# Antibody variants against a DnaA N-terminal domain-containing protein

The target is a DnaA N-terminal domain-containing protein from Actinomycetota: MGLDLLTLKAQWNDVLDCLERKDRIAWMAFFDARLASFDGTVLFLDYSDARKFGSSHEYQQARISHLTALKESMTEVLGENIEIQEIA

The starting antibody Fv: VH: QVQLVQSGAEVKKPGASVKVSCKASGYTFTDYLYHWVRQAPGQGLEWMGYISFGEDYIKYNEKFKGKATMTSDTSASTAYMELSSLRSDDTAVYYCARSGKSLHYLDYWGQGTTVTVSS VL: DIVMTQSPSTLSASVGDRVTITCKASQSILKFLAWYQQKPGKAPKLLISDASSLESGVPSRFSGSGSGTEFTLTISSLQPDDFATYFCQQNYLSPYTFGQGTKLEIK

In silico complex, binder last:
Amino acid sequence: MGLDLLTLKAQWNDVLDCLERKDRIAWMAFFDARLASFDGTVLFLDYSDARKFGSSHEYQQARISHLTALKESMTEVLGENIEIQEIA
Amino acid sequence: QVQLVQSGAEVKKPGASVKVSCKASGYTFTDYLYHWVRQAPGQGLEWMGYISFGEDYIKYNEKFKGKATMTSDTSASTAYMELSSLRSDDTAVYYCARSGKSLHYLDYWGQGTTVTVSS
Amino acid sequence: DIVMTQSPSTLSASVGDRVTITCKASQSILKFLAWYQQKPGKAPKLLISDASSLESGVPSRFSGSGSGTEFTLTISSLQPDDFATYFCQQNYLSPYTFGQGTKLEIK
Repeated sequence: MGLDLLTLKAQWNDVLDCLERKDRIAWMAFFDARLASFDGTVLFLDYSDARKFGSSHEYQQARISHLTALKESMTEVLGENIEIQEIA
Repeated sequence: QVQLVQSGAEVKKPGASVKVSCKASGYTFTDYLYHWVRQAPGQGLEWMGYISFGEDYIKYNEKFKGKATMTSDTSASTAYMELSSLRSDDTAVYYCARSGKSLHYLDYWGQGTTVTVSS
Repeated sequence: DIVMTQSPSTLSASVGDRVTITCKASQSILKFLAWYQQKPGKAPKLLISDASSLESGVPSRFSGSGSGTEFTLTISSLQPDDFATYFCQQNYLSPYTFGQGTKLEIK
């Protein structure tokens, strides 16, 4: 079965669970991201709603520093190398 | 004023189910996670899981998978927990409590719902 | 699961005493620890978040300290209102486990 946004959304909780086990601090940075789009190679994350709700997650710079842990968690759960970009 | 109001006490027979409600008021309830915590008579506290709104993320303590089912109704500002196949050792006070999305400190608690399971 | 062990299980002290309750984690939880107070028939009340952050409305005689695996809750001058059971809870890794509780009895 090919990997698409619907499949990514269905497995996202498993990715977040893996991230929590791997790196609790990184998990805080990505917990409330919305999956905006996926082009087959790059997953675009949206944090605009998180700021609107007053989430205590880290700033964009902190998310960049934790991106490796997220990518590792995605590879472990999904079996694919997926690149991450943040929508401004 | 932040408030979590739970449904009233329940007495059930073994094998039945019960659904406990937790109604939020005084704040934007979709900004928070809702946790369930149980306390058996004379015992300590036991974390059961949490739910985010839209039910996009539900996390169970593995001990309670298959026993507890957490749901929510965004339009009613209410979180629910259903316990199935009740046994006498499910007798406890069940609390709902809220936390922030990334920091899980339980800053407001419901009053608790006593569930008694007896033959 | 991360096991949280509190000591002592029961503590008797007099008004005005300084009391300390200890919570030990089975692995490092950094500073992801909270303290709760529970009085009979009531829901728990959050006292301390993030190991040492005092919650709004909590008397300043309460303080928390520690990181890693050992944490303390201190009441600098015990008052009659402080009779309760105290619980620690980690929120580092699910399931977010509680300590077994410490019952504080006033002499």

Numbering is sequential along each chain. Binder residues carry VH or VL, and unprefixed residues belong to the target. All structures and binding outcomes here are computed predictions, not measurements.

The site is mostly helical. VL faces E20, R21, R24 and I25, while VH meets N13, D17, the hydrophobic W27, M28 and F31, and a target loop bearing F53. Each round alters the parent sequence, the best design so far, and is compared with it.

## Round 1: VL F32S

VL F32S, in CDR-L1, ranks lower. The phenylalanine lies against R24, I25 and M28, whereas the serine variant cannot be placed reliably. A small hydroxyl side chain probably covers too little of this largely nonpolar surface.

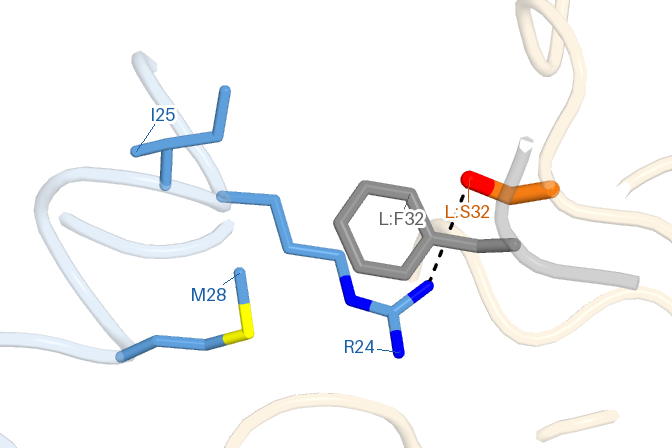
VL F32S beside R24, I25 and M28, with the old side chain gray, the new one orange and target residues blue. In every panel, a dashed line is a polar contact in that particular model; the description keeps to bonds found in a majority of the models.

## Round 2: VL L93F

With VL L93F in CDR-L3, predicted binding is weaker. Leucine rests against E20 and R21. A rigid ring may fit less well there, but the variant's position is too uncertain to tell.

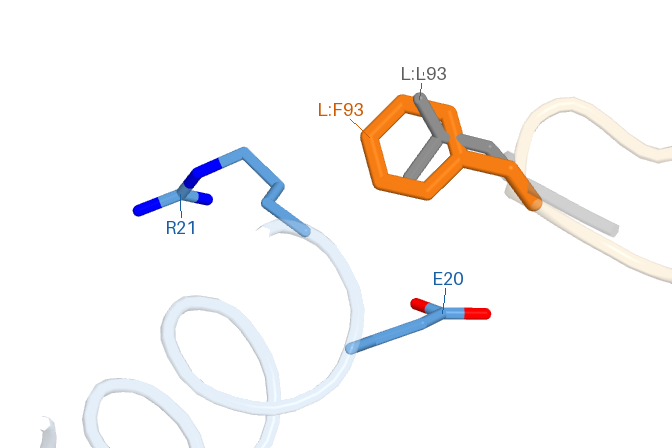
VL L93F near E20 and R21.

## Round 3: VH K101W and VL N91W

Combining VH K101W in CDR-H3 with VL N91W in CDR-L3 lowers predicted affinity. In the parent sequence, the lysine touches F31 and the asparagine's backbone hydrogen-bonds to R24. No dependable arrangement emerges with the tryptophans, and either bulky ring could be responsible.

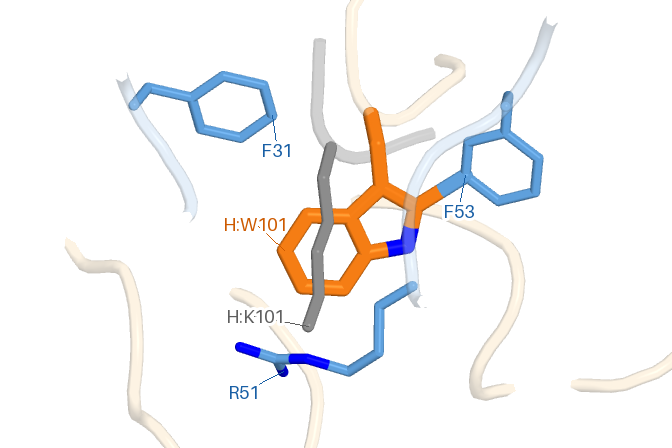
VH K101W with target residues F31, R51 and F53.

## Round 4: VH L33T and VH Y57R

VH L33T in CDR-H1 and VH Y57R in CDR-H2 together rank far higher, and both are carried forward. Threonine only grazes F31, where leucine packs. Arginine keeps tyrosine's contacts with N13 and F31, adding packing against L16, a hydrogen bond to N13 and a salt bridge with D17. Its long, positively tipped chain plausibly suits a hydrophobic patch with an acidic rim.

Elsewhere, VH S52 meets F31, VH E55 reaches K9 and R34, and VH K101 leaves F31. Neither change can be credited alone.

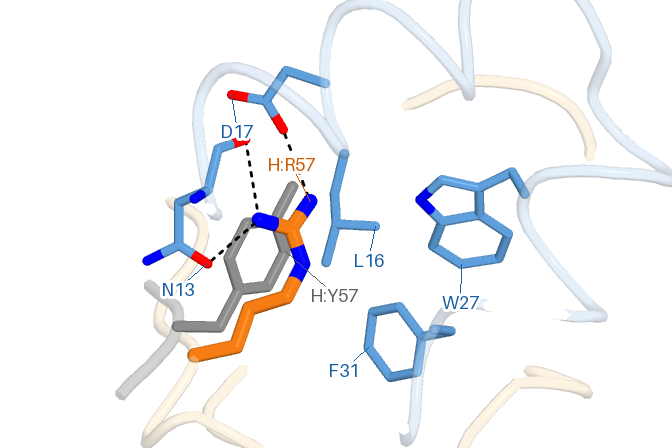
VH Y57R among N13, L16, D17 and F31.

## Round 5: VH S102T and VL S94F

Predicted binding is much weaker with VH S102T in CDR-H3 and VL S94F in CDR-L3. VH S102 sits against M28 and F31, while VL S94 hydrogen-bonds to E20 through backbone and side chain. Phenylalanine lacks the hydroxyl for that side-chain bond, but without a trustworthy model of the variant, the cause stays open.

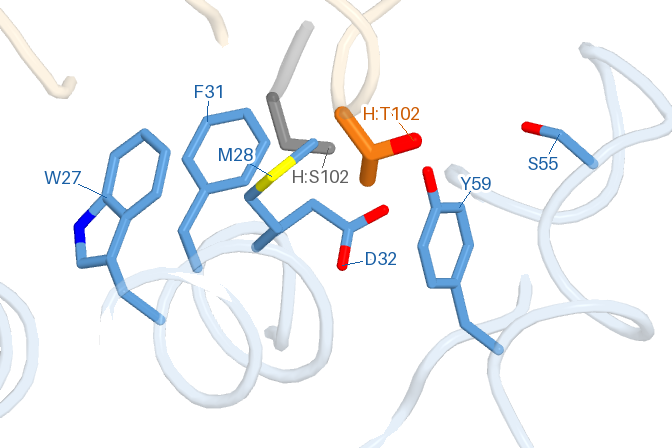
VH S102T beside W27, M28, F31 and D32.

## Round 6: VL Y92N

VL Y92N, in CDR-L3, ranks about the same and is not kept. Asparagine preserves both the packing and the backbone hydrogen bond with R24, and VL N91 gains a hydrogen bond to that arginine. The ring appears dispensable.

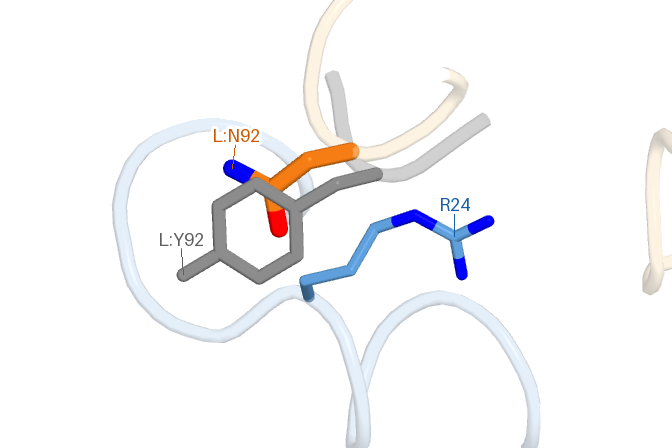
VL Y92N next to R24.

## Round 7: VH H104M

Predicted affinity is higher with VH H104M in CDR-H3, which joins the parent sequence. Both side chains contact W27 and F31, so new partners do not explain the gain. Flexible, nonpolar methionine may fit these aromatic rings better than the more polar histidine.

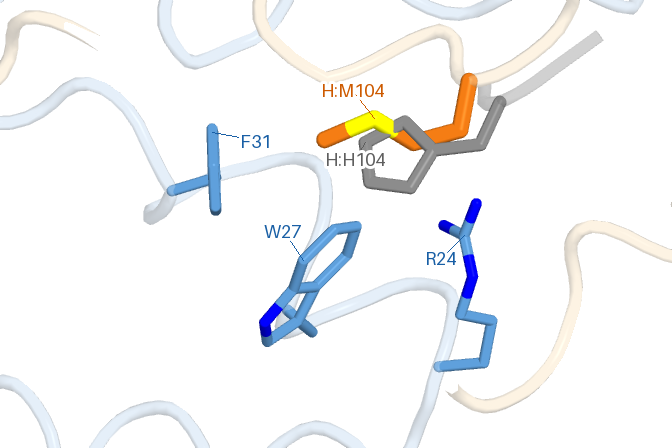
VH H104M with R24, W27 and F31.

## Round 8: VH Y50F and VL F32H

VH Y50F in CDR-H2, paired with VL F32H, ranks far lower. VH position 50 still meets F31 without its hydroxyl, but the histidine loses I25 and only brushes R24 and M28. VH F53 loses its backbone hydrogen bond to R34, while new bonds link VH R57 to the A33 backbone and VL Y96 to R24. Poorer packing at VL position 32 would agree with round 1, though either change may contribute.

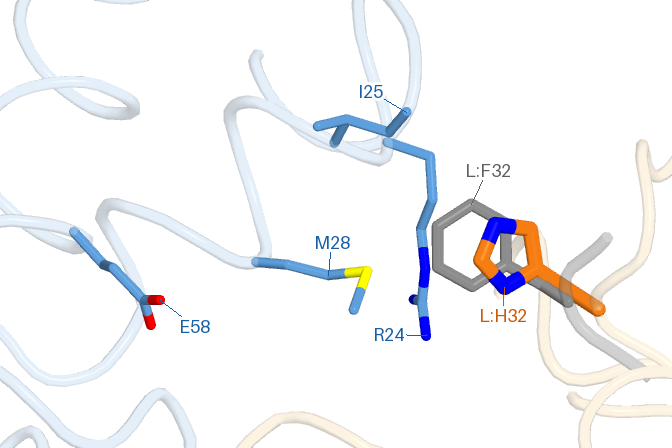
VL F32H near R24, I25 and M28.

## Round 9: VH S102V

VH S102V leaves predicted binding about level, so serine stays. Valine retains packing against M28 and F31 but gives up the hydrogen bond to the M28 backbone, and VH E55 leaves K9. Extra nonpolar surface may offset these losses.

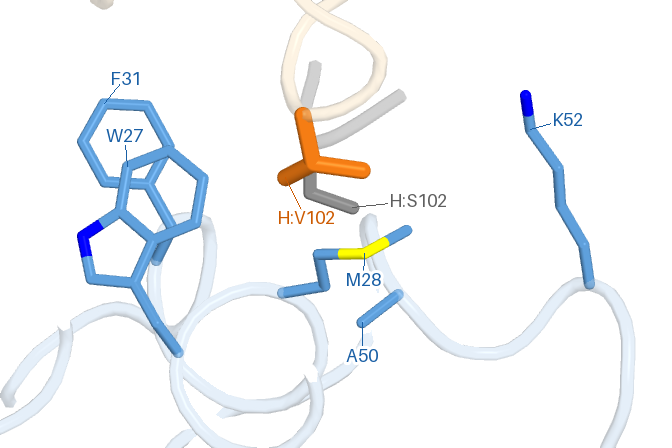
VH S102V beside W27, M28 and F31.

## Round 10: VH K59Y and VL L93Y

The variant with VH K59Y in CDR-H2 and VL L93Y ranks lower. Lysine's salt bridge with D17 gives way to a glancing contact, while VL Y93 packs against E20 and R21 as leucine does. The lost charge pair is a plausible cause, but round 2 suggests that a ring at VL position 93 also costs something.

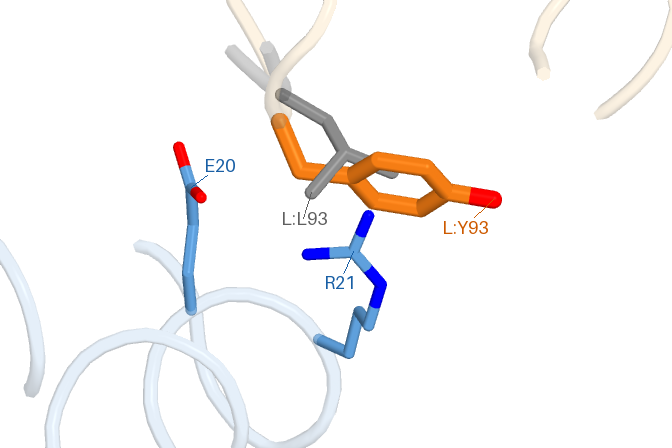
VL L93Y against E20 and R21.

## Round 11: VH R57N and VL F32D

Predicted affinity is far lower with VH R57N and VL F32D, and the complex cannot be modelled with confidence. Asparagine lacks the length and charge with which arginine engages N13, L16, D17 and F31. Aspartate puts a charge where phenylalanine covers R24, I25 and M28. Both changes could hurt.

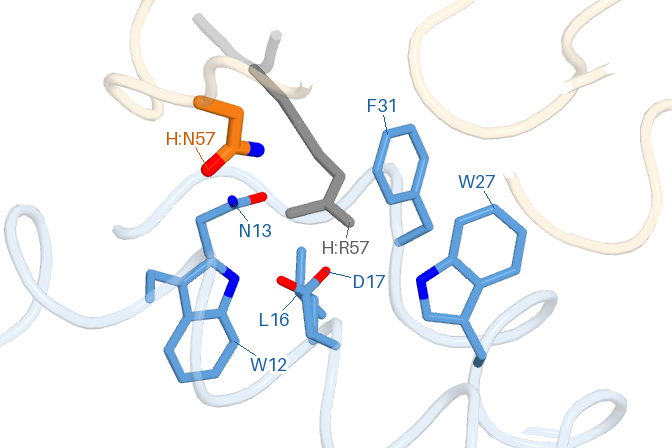
VH R57N among N13, L16, D17 and F31.

## Round 12: VH I58N and VH G100L

VH I58N in CDR-H2 and VH G100L in CDR-H3 give stronger predicted binding, and both are kept. Neither original residue contacts the target consistently. Now the asparagine's backbone hydrogen-bonds to N13, and leucine supplies a nonpolar side chain against target F53.

Meanwhile, VH F53 trades its backbone bond to R34 for packing against F31, D32 and R34, and VH E55 leaves K9 and R34. The gain may reflect either change or this wider rearrangement.

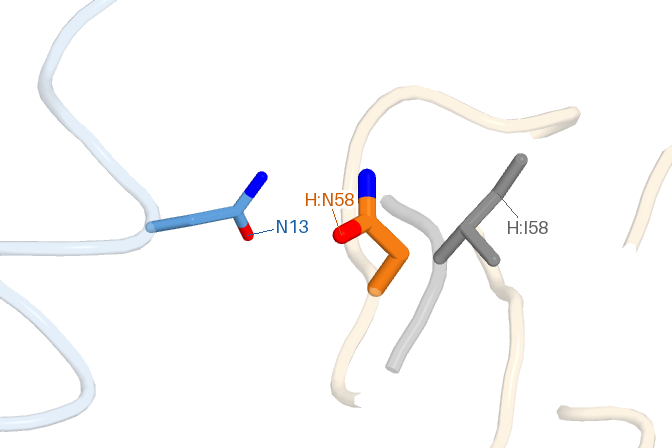
VH I58N next to N13.

## Round 13: VH Y50R and VH R57G

Together, VH Y50R and VH R57G rank lower. VH position 50 still touches F31. In this parent sequence, VH R57 lies against W12 and F31 and bonds to the A33 backbone, whereas glycine offers only a backbone bond to N13. VH F53 also loses its packing, and new VH E55 contacts with K9, R34 and L35 apparently do not compensate.

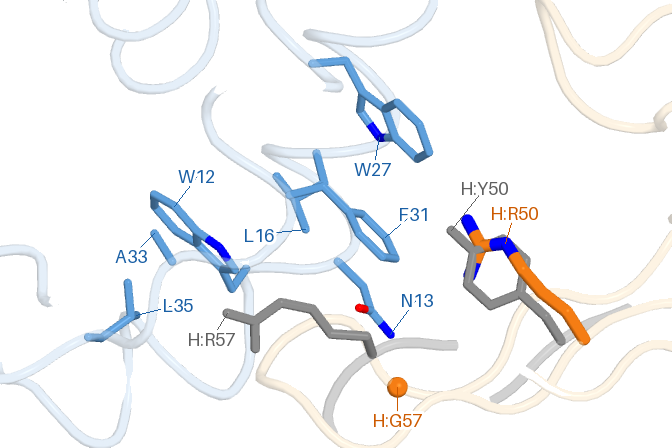
VH R57G and VH Y50R with W12, N13, F31 and A33.

## Round 14: VH K101V

VH K101V weakens predicted binding. Lysine now rests against D32 and target F53, while the shorter valine touches F31 and D32. VH F53 loses F31, D32 and R34 as VH E55 gains K9, R34 and L35, suggesting that the effect spreads to CDR-H2.

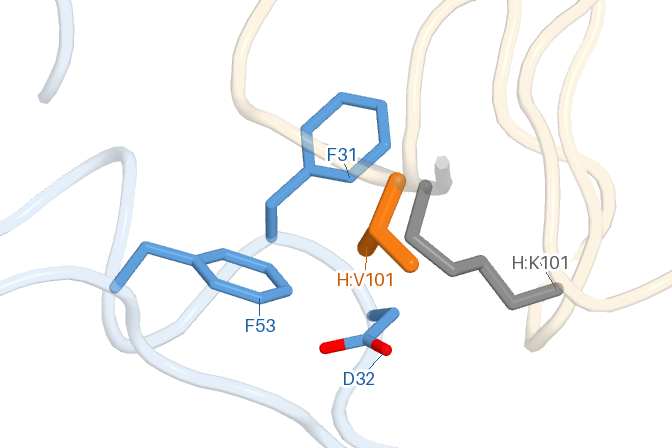
VH K101V beside target residues F31, D32 and F53.

## Round 15: VH F53E and VL S94H

Predicted affinity is lower for VH F53E in CDR-H2 with VL S94H. Glutamate replaces ring packing against F31, D32 and R34 with a salt bridge to R34, but sits near D49, which may repel it. Histidine keeps serine's hydrogen bonds to E20 and adds packing against D17 and E20. VH R57 leaves W12 and bonds to the F31 backbone. The contacts point toward the glutamate, though it is not tested alone.

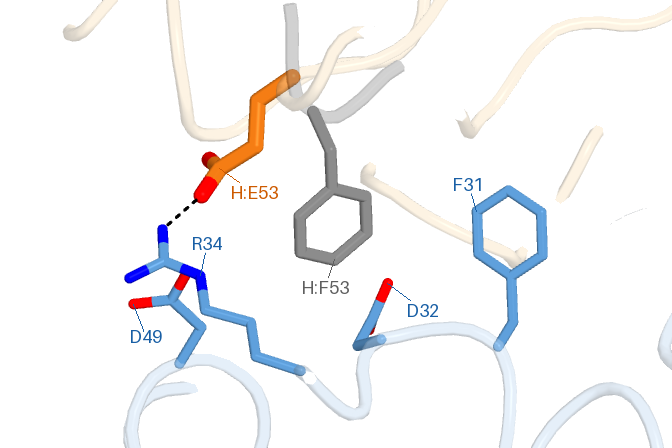
VH F53E among F31, D32, R34 and D49.

## Round 16: VH K101N

VH K101N ranks lower. Asparagine keeps D32 but loses target F53, and the contacts of VH F53 and VH E55 shift as in round 14. Since short polar and short nonpolar replacements both fall behind, lysine's reach, and perhaps its charge, seems to matter.

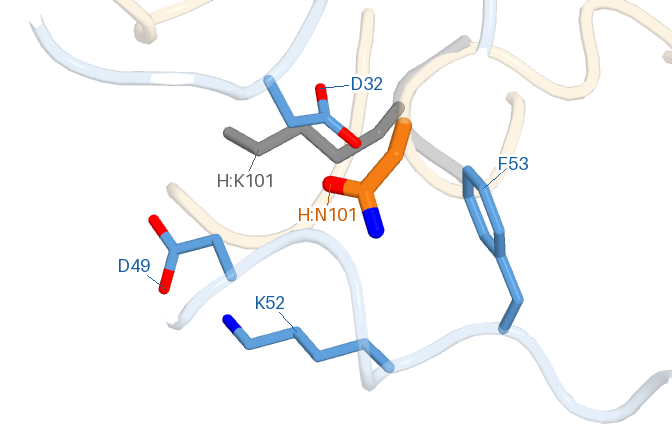
VH K101N near target residues D32 and F53.

## Round 17: VH D56E

With VH D56E in CDR-H2, predicted affinity is essentially unchanged, and aspartate stays. Both residues bond to N13 through their backbone, which probably makes side-chain length unimportant.

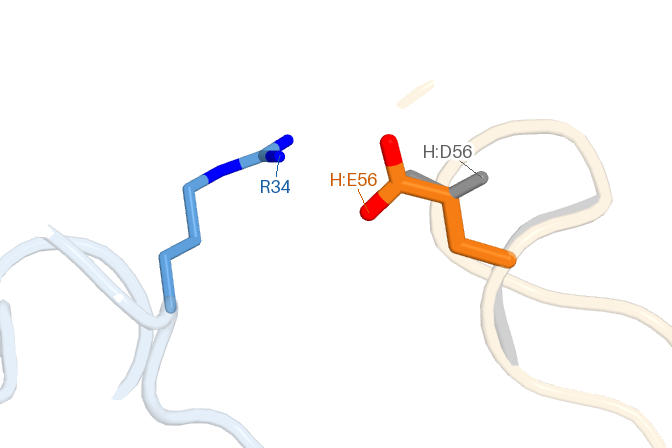
VH D56E with R34.

## The resulting design

The best design comes from round 12 and ranks far higher than the start. It carries L33T, Y57R, I58N, G100L and H104M, all in VH.

Its sequence: VH: QVQLVQSGAEVKKPGASVKVSCKASGYTFTDYTYHWVRQAPGQGLEWMGYISFGEDRNKYNEKFKGKATMTSDTSASTAYMELSSLRSDDTAVYYCARSLKSLMYLDYWGQGTTVTVSS VL: DIVMTQSPSTLSASVGDRVTITCKASQSILKFLAWYQQKPGKAPKLLISDASSLESGVPSRFSGSGSGTEFTLTISSLQPDDFATYFCQQNYLSPYTFGQGTKLEIK

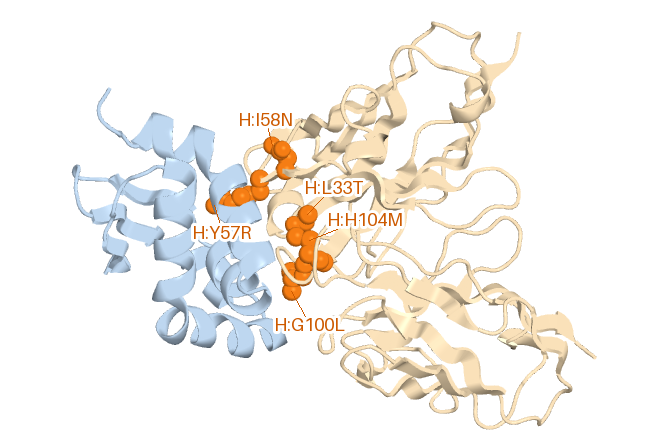
The final complex, with the target pale blue, the binder pale orange and side chains that differ from the start as orange spheres.

## What this target wants from a binder

The predictions favor nonpolar cover for the target's exposed hydrophobic residues: VL F32 over I25 and M28, VH M104 against W27 and F31, and VH F53 across F31, D32 and R34. They also favor long, positive side chains at VH positions 57, 59 and 101, and a leucine at VH position 100 facing target F53, although of these only VH position 101 is tested alone.

CDR-L3 supplies hydrogen bonds to E20 and R24, including those from the hydroxyls of VL S94 and VL Y96 to E20. VL position 92 and VH position 56 bond through their backbones and tolerate the changes tried.

The predictions disfavor small or polar residues at VL position 32, rings at VL position 93 and shorter side chains at VH position 101. Paired changes also caution against shortening VH R57 or placing an acid near D49.